# Designing a Minibinder for a Phenylacetic Acid Degradation Protein

The target is a phenylacetic acid degradation protein from a gammaproteobacterium. The site lies mostly on its beta strands, where hydrophobic side chains sit among polar and charged ones.

Target sequence: MTGTAMDVFKQDNYAAHLGLEIVEINEGSSLVKMPIRPFHLNGGGRVHGGALLSLADLALAAAAISRGDYGSAVSVQMNFMKGATEGTLWARGIELSSGRSIRHYQVSVEDDNQTLIGSFQGTVYLMQNPDKLLNKSQQKK

The binder has 92 residues and three helices. Its starting sequence: GETERAIRRLRRNERELRRLIRRVAAQNRRAGDEQAALQLSLARRVLRRSRRVRRRLERGERSPKLRRALFDARSLIDAFIAQLALIEAAAQ

Every structure here, and every gain, loss or tie, is a computational estimate rather than a measurement. Mutations are always in the binder, and each design is compared with the baseline, the best design so far.

## Helices 2 and 3 against the strands

The first design puts serine in place of Arg45 and Leu76, and tyrosine in place of Arg74. Arg45 packs against target Leu96 and hydrogen-bonds to its backbone. Leu76 rests on the target's Ile94, Leu96 and Gln106, while Arg74 meets its Glu110 and Gln114. The computed verdict: probably a far worse binder. No reliable pose emerges, perhaps because hydrophobic packing and a salt bridge are removed together.

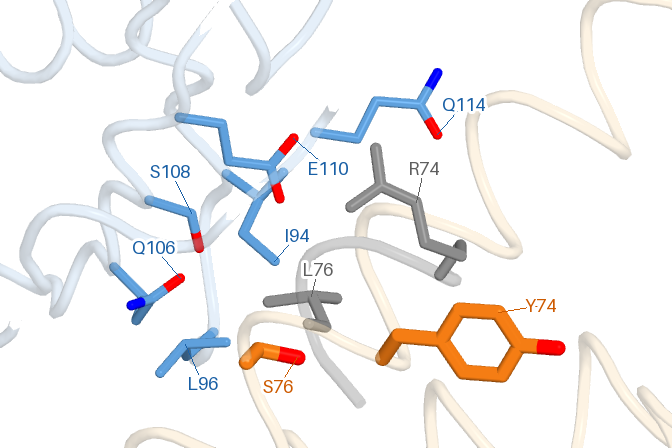
Serine at 76 and tyrosine at 74 near Ile94, Leu96, Glu110 and Gln114, with old side chains gray, new ones orange and target residues blue. In every panel, a dashed line is a polar contact in that particular model; the text goes by what most predictions agree on, which may be fewer bonds.

Next comes valine in place of Leu42, which packs against target Leu96 from helix 2. Once this mutation is made, the predicted interaction is badly undermined. The binder has no convincing placement, which suggests that the shorter, beta-branched valine cannot reach its partner.

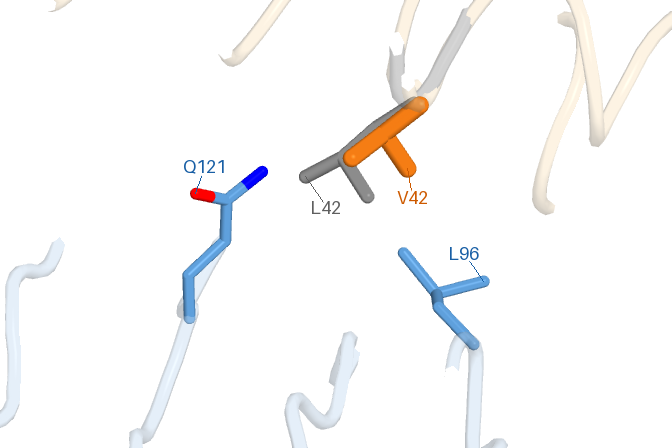
Valine at 42, overlaid on the baseline pose, with target Leu96 and Gln121.

Another design has leucine in place of Arg9, phenylalanine for Arg68, serine for Gln83 and tyrosine for Leu86. The originals touch the target at Gln114, Asn26, Ser119 and the Asn79/Met81 pair, respectively. The predicted effect is much weaker binding. Without a trustworthy pose, the damage cannot be traced to any one mutation.

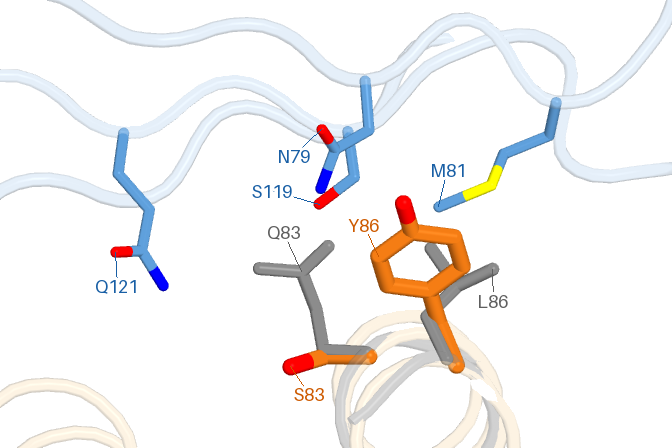
Serine at 83 and tyrosine at 86, overlaid on the baseline pose, with target Asn79, Met81 and Ser119.

Now lysine replaces Arg29, tyrosine replaces Leu42, and leucine replaces both Ala79 and Phe80. Arg29 has no lasting partner, Ala79 grazes the strands around target Ser108, and Leu42 and Phe80 share target Leu96. Set against the baseline, this variant is predicted to be a far weaker binder. Its pose is again uncertain. Crowding at 79 and lost packing at 80 are both plausible causes.

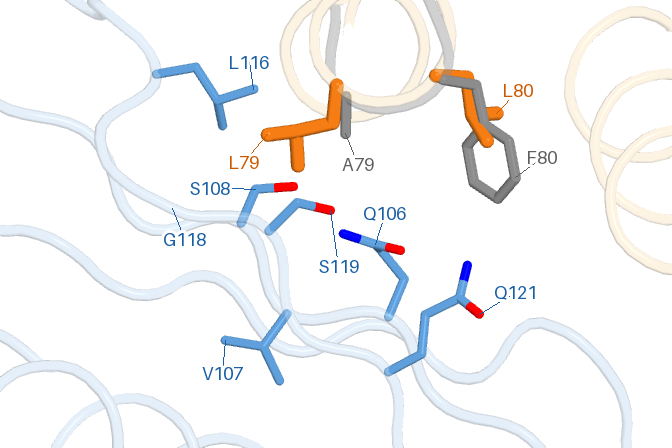
Leucines at 79 and 80, overlaid on the baseline pose, with target Gln106, Ser108 and Ser119.

## The edge by Arg92 and Gln114

On helix 3, glutamine goes in place of Phe71, which only brushes target Arg92 and Gln114. With this mutation, the binder is expected to grip better. Glutamine touches the same residues just as lightly, and binder Arg74 now sits near the like charge of target Arg92, so the contacts don't explain the gain. A polar side chain may simply suit this polar edge. Gln71 joins the baseline.

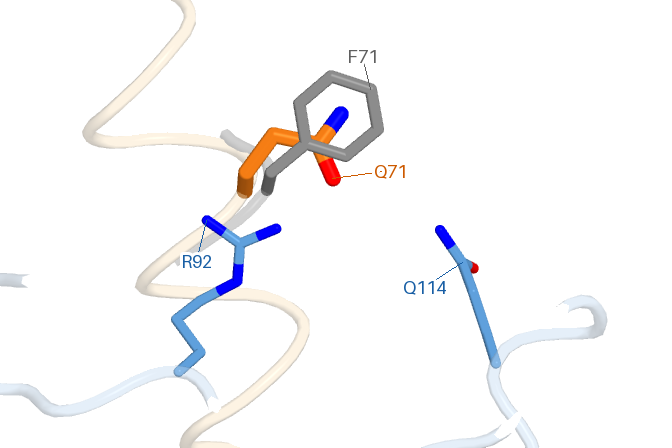
Glutamine in place of Phe71, beside target Arg92 and Gln114.

## The patch around Leu96 and its neighbors

Here alanine stands in place of Leu76, alongside glutamate for Arg5, serine for Gln39 and isoleucine for Leu86. Leu76 covers target Ile94, Leu96 and Gln106, Gln39 hydrogen-bonds to target Gln121, Leu86 lies on target Asn79 and Met81, and Arg5 is free. The prediction, in short: probably a worse binder. Ala76 hardly reaches the surface, Ser39 loses the bond and Ile86 keeps only Met81. A new salt bridge from Arg68 to target Glu24 apparently cannot compensate.

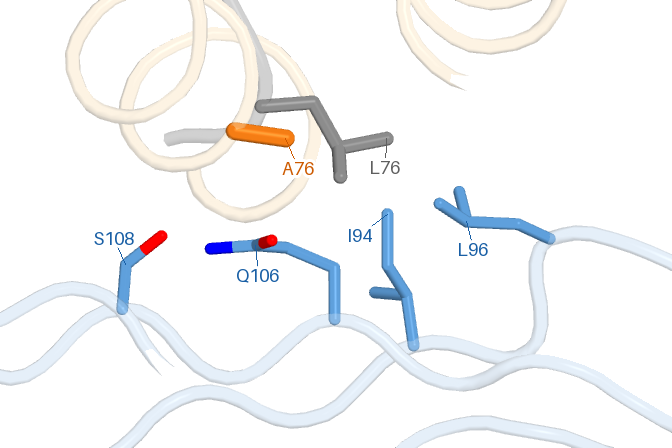
Alanine in place of Leu76, with target Ile94, Leu96 and Gln106.

Leucine in place of Phe80 now appears alone. The ring packs against target Leu96 and Gln106. Once it is swapped out, the modelled interaction is severely weakened. Leucine keeps Gln106 but misses Leu96, and binder Gln83 slips off target Ser119. Being hydrophobic seems insufficient here without the ring's reach.

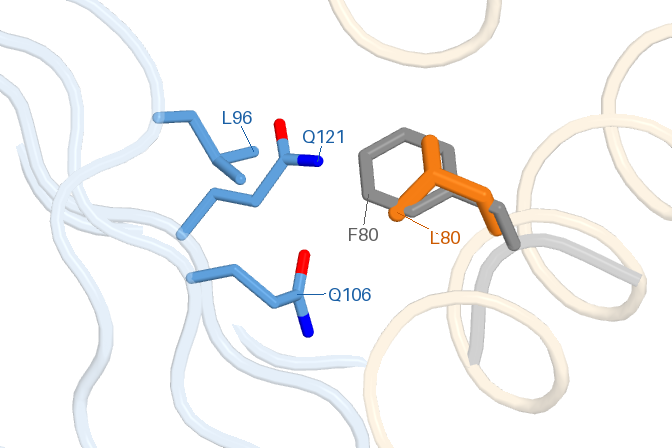
Leucine in place of Phe80, with target Leu96 and Gln106.

The next design puts isoleucine in place of Arg45, asparagine in place of Gln83, and alanine at both Arg8 and Arg56, neither of which holds the target. Arg45 meets the target's Leu96 backbone and Ser97, while Gln83 meets its Asn79 and Ser119. The expected effect is stronger binding. Asn83 hydrogen-bonds to Ser119, and Ile45 skims Leu96 and Ser97. The shorter amide may fit the serine well, though no mutation can take sole credit. All four enter the baseline.

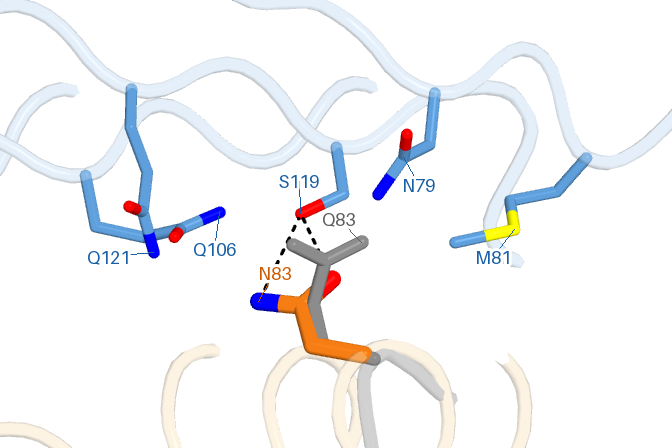
Asparagine in place of Gln83, with target Asn79 and Ser119.

Asparagine then goes in place of Phe80, whose ring still spans target Leu96 and Gln106. Against the baseline, this variant is computed to be a weaker binder. Asn80 hydrogen-bonds to Gln106 but leaves Leu96, and binder Leu76 loses its packing on Gln106. A polar bond appears to be poor payment for the ring's broad surface.

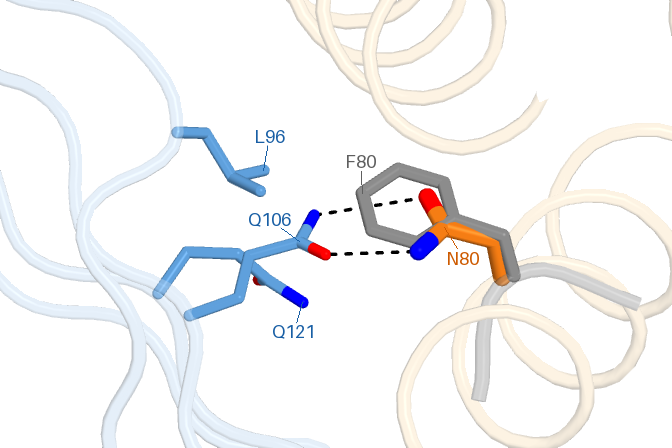
Asparagine in place of Phe80, with target Leu96 and Gln106.

Back on helix 2, tyrosine takes the place of Leu42, which in this baseline touches target Leu96 and His104. With tyrosine, the predicted grip is about the same. The ring keeps both partners, reaches target Gln121 and hydrogen-bonds to His104. However, binder Leu38 loses His104 and Leu76 loses Leu96, so gains and losses may cancel. Leucine stays.

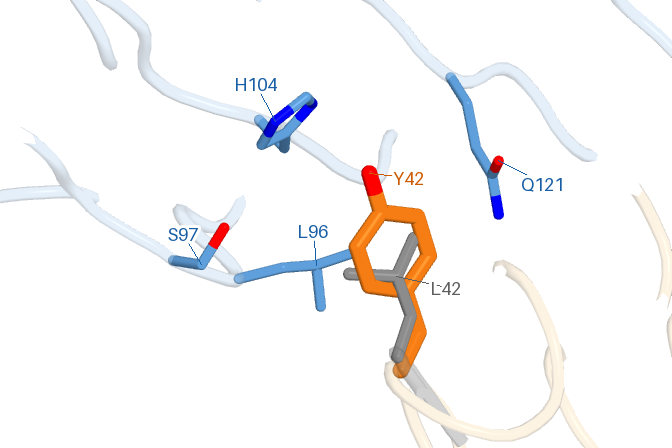
Tyrosine in place of Leu42, with target Leu96, His104 and Gln121.

Phenylalanine in place of the same Leu42 comes with threonine for Asp72 and phenylalanine for Leu86. Asp72 forms a salt bridge with target Arg92, and Leu86 packs on target Asn79 and Met81. The computed assessment: probably a worse binder. Phe42 packs much as tyrosine does, without the hydrogen bond. Thr72 keeps target Ile94 but gives up the salt bridge, and Phe86 finds no steady partner, making those two the likelier culprits.

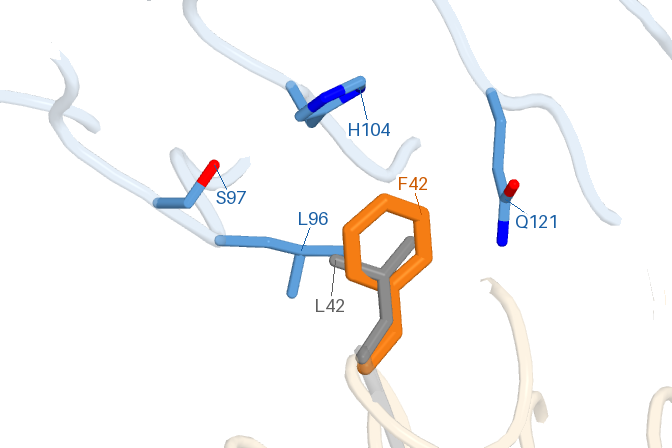
Phenylalanine in place of Leu42, with target Leu96, His104 and Gln121.

## The polar rim and the Met81 end

This design has isoleucine in place of Arg49, valine for Gln71 and histidine for Arg74. Arg49 hydrogen-bonds to the backbone of target Glu95, Gln71 grazes target Arg92, and Arg74 pairs with target Glu110. Once these mutations are in, the predicted interaction is greatly weakened. Both arginine links vanish, as do Asp72's salt bridge and Ser75's bond to target Ser108. The long, charged arginines probably help hold this polar network together.

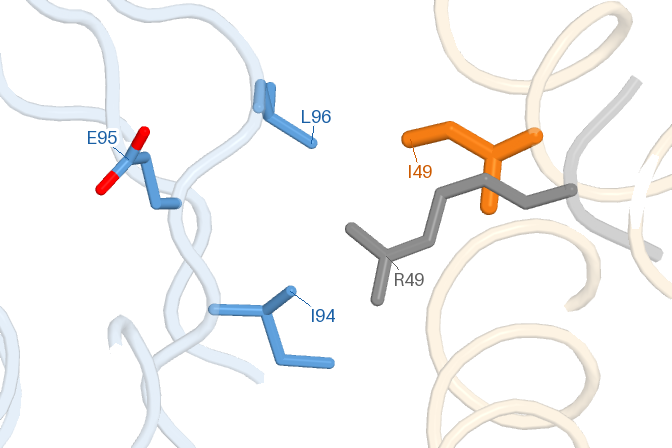
Isoleucine in place of Arg49, with target Ile94, Glu95 and Leu96.

Along helix 3, glutamate replaces Asp78, aspartate replaces Asn83 and threonine replaces Leu86. Asp78 sits near the like charge of target Glu110, Asn83 bonds to target Ser119, and Leu86 covers target Asn79 and Met81. Binding is predicted to get weaker. Asp83 bonds to both Asn79 and Ser119, but Glu78 remains near Glu110 and Thr86 scarcely reaches Met81. Lost packing or the added negative charge could be responsible.

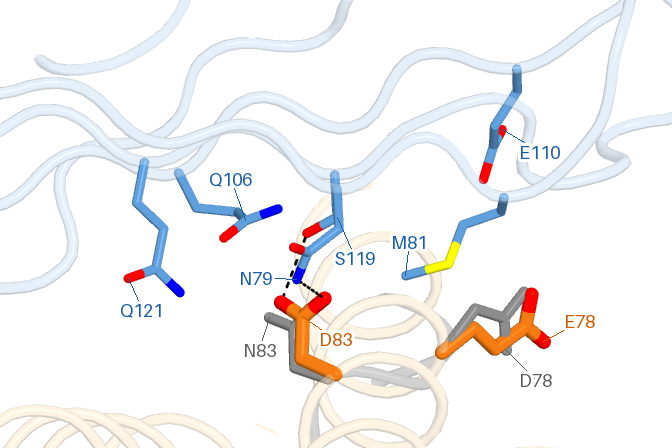
Aspartate at 83 and glutamate at 78, with target Asn79, Glu110 and Ser119.

## The flanks of Leu96 and the Ser119 strand

Alanine goes in place of Val46, which packs against target Leu96, together with serine for Arg62 and phenylalanine for Leu70, both without steady target contact. Compared with the baseline, this variant is predicted to be a stronger binder. None of the new side chains holds the target. Instead, Ile45 settles onto Leu96, Gln71 bonds to target Gln114, and Ser75's bond to target Ser108 now involves backbone. The benefit may be an indirect shift in fit. All three mutations carry forward.

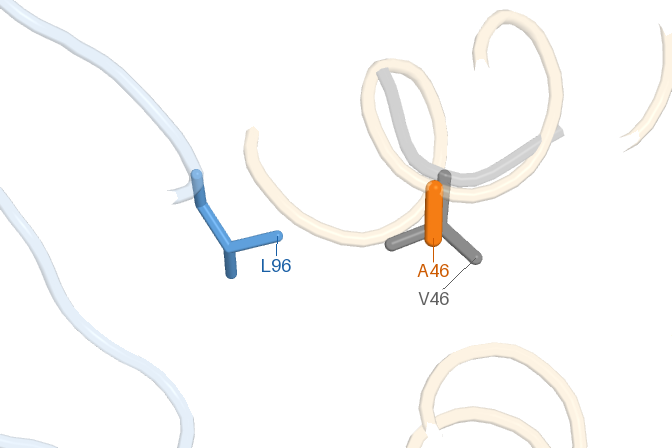
Alanine in place of Val46, with target Leu96.

Next, glutamine replaces Ile45, aspartate replaces Gln71 and glutamate replaces Asn83. The outgoing residues meet the target at Leu96, Gln114 and the Asn79/Ser119 pair, respectively. With these mutations, the binder is expected to grip about equally well. Gln45 and Asp71 make only glancing contact, while Glu83 keeps the hydrogen bonds and adds packing on Ser119, possibly offsetting the losses. The baseline is unchanged.

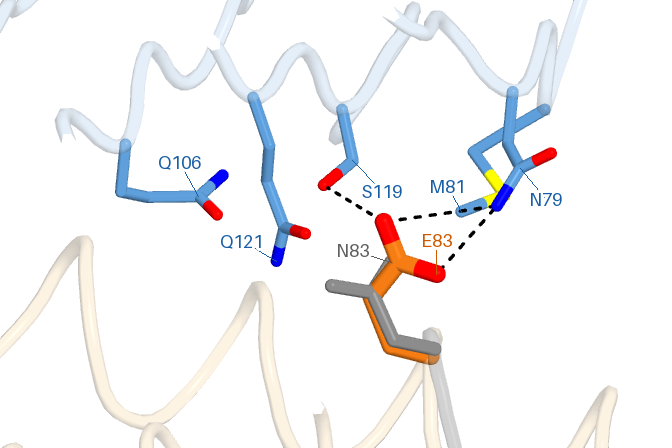
Glutamate in place of Asn83, with target Asn79 and Ser119.

Tyrosine in place of Phe80 is combined with proline for Arg68 and phenylalanine for Leu86. Phe80 lies on target Leu96 and Gln106, Arg68 brushes target Glu24 and Asn26, and Leu86 rests on target Asn79 and Met81. The prediction: probably a worse binder. Tyr80 preserves the packing and adds hydrogen bonds to target Gln106 and Gln121. Suspicion therefore falls more on Phe86, which loses Met81, and Pro68, which may distort helix 3.

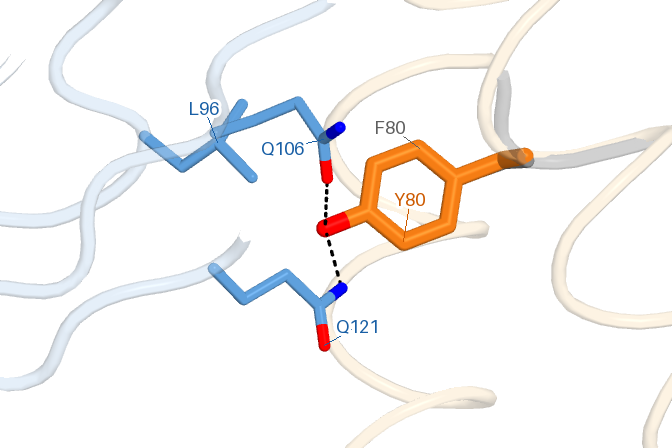
Tyrosine in place of Phe80, with target Leu96, Gln106 and Gln121.

## What this target wants

The best design carries Ala8, Ile45, Ala46, Ala56, Ser62, Phe70, Gln71 and Asn83. It is predicted to bind far better than the start, with a confidently modelled interface.

Its sequence: GETERAIARLRRNERELRRLIRRVAAQNRRAGDEQAALQLSLARIALRRSRRVRRALERGESSPKLRRAFQDARSLIDAFIANLALIEAAAQ

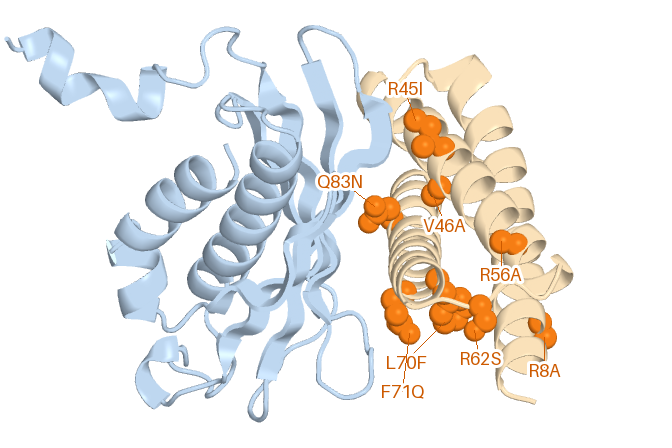
The whole complex, with the target pale blue, the binder pale orange and side chains that differ from the start as orange spheres.

The predictions favor hydrophobic cover over target Leu96 and its neighbors, supplied by binder positions 42, 76 and 80. Position 42 takes leucine or tyrosine but not the shorter valine, and position 80 prefers phenylalanine to leucine or asparagine. Leucine also looks best at 76, and at 86 over target Met81, though those positions change only in combination with others.

Around that patch, the predictions favor polar partners: Arg49 for the target's Glu95 backbone, Asp72 for its Arg92, Arg74 for its Glu110, glutamine at 71 by its Gln114, and a hydrogen-bonding side chain at 83 for its Asn79 and Ser119. They argue against shrinking the main hydrophobic residues, removing the salt bridges, or trading packing for an extra hydrogen bond.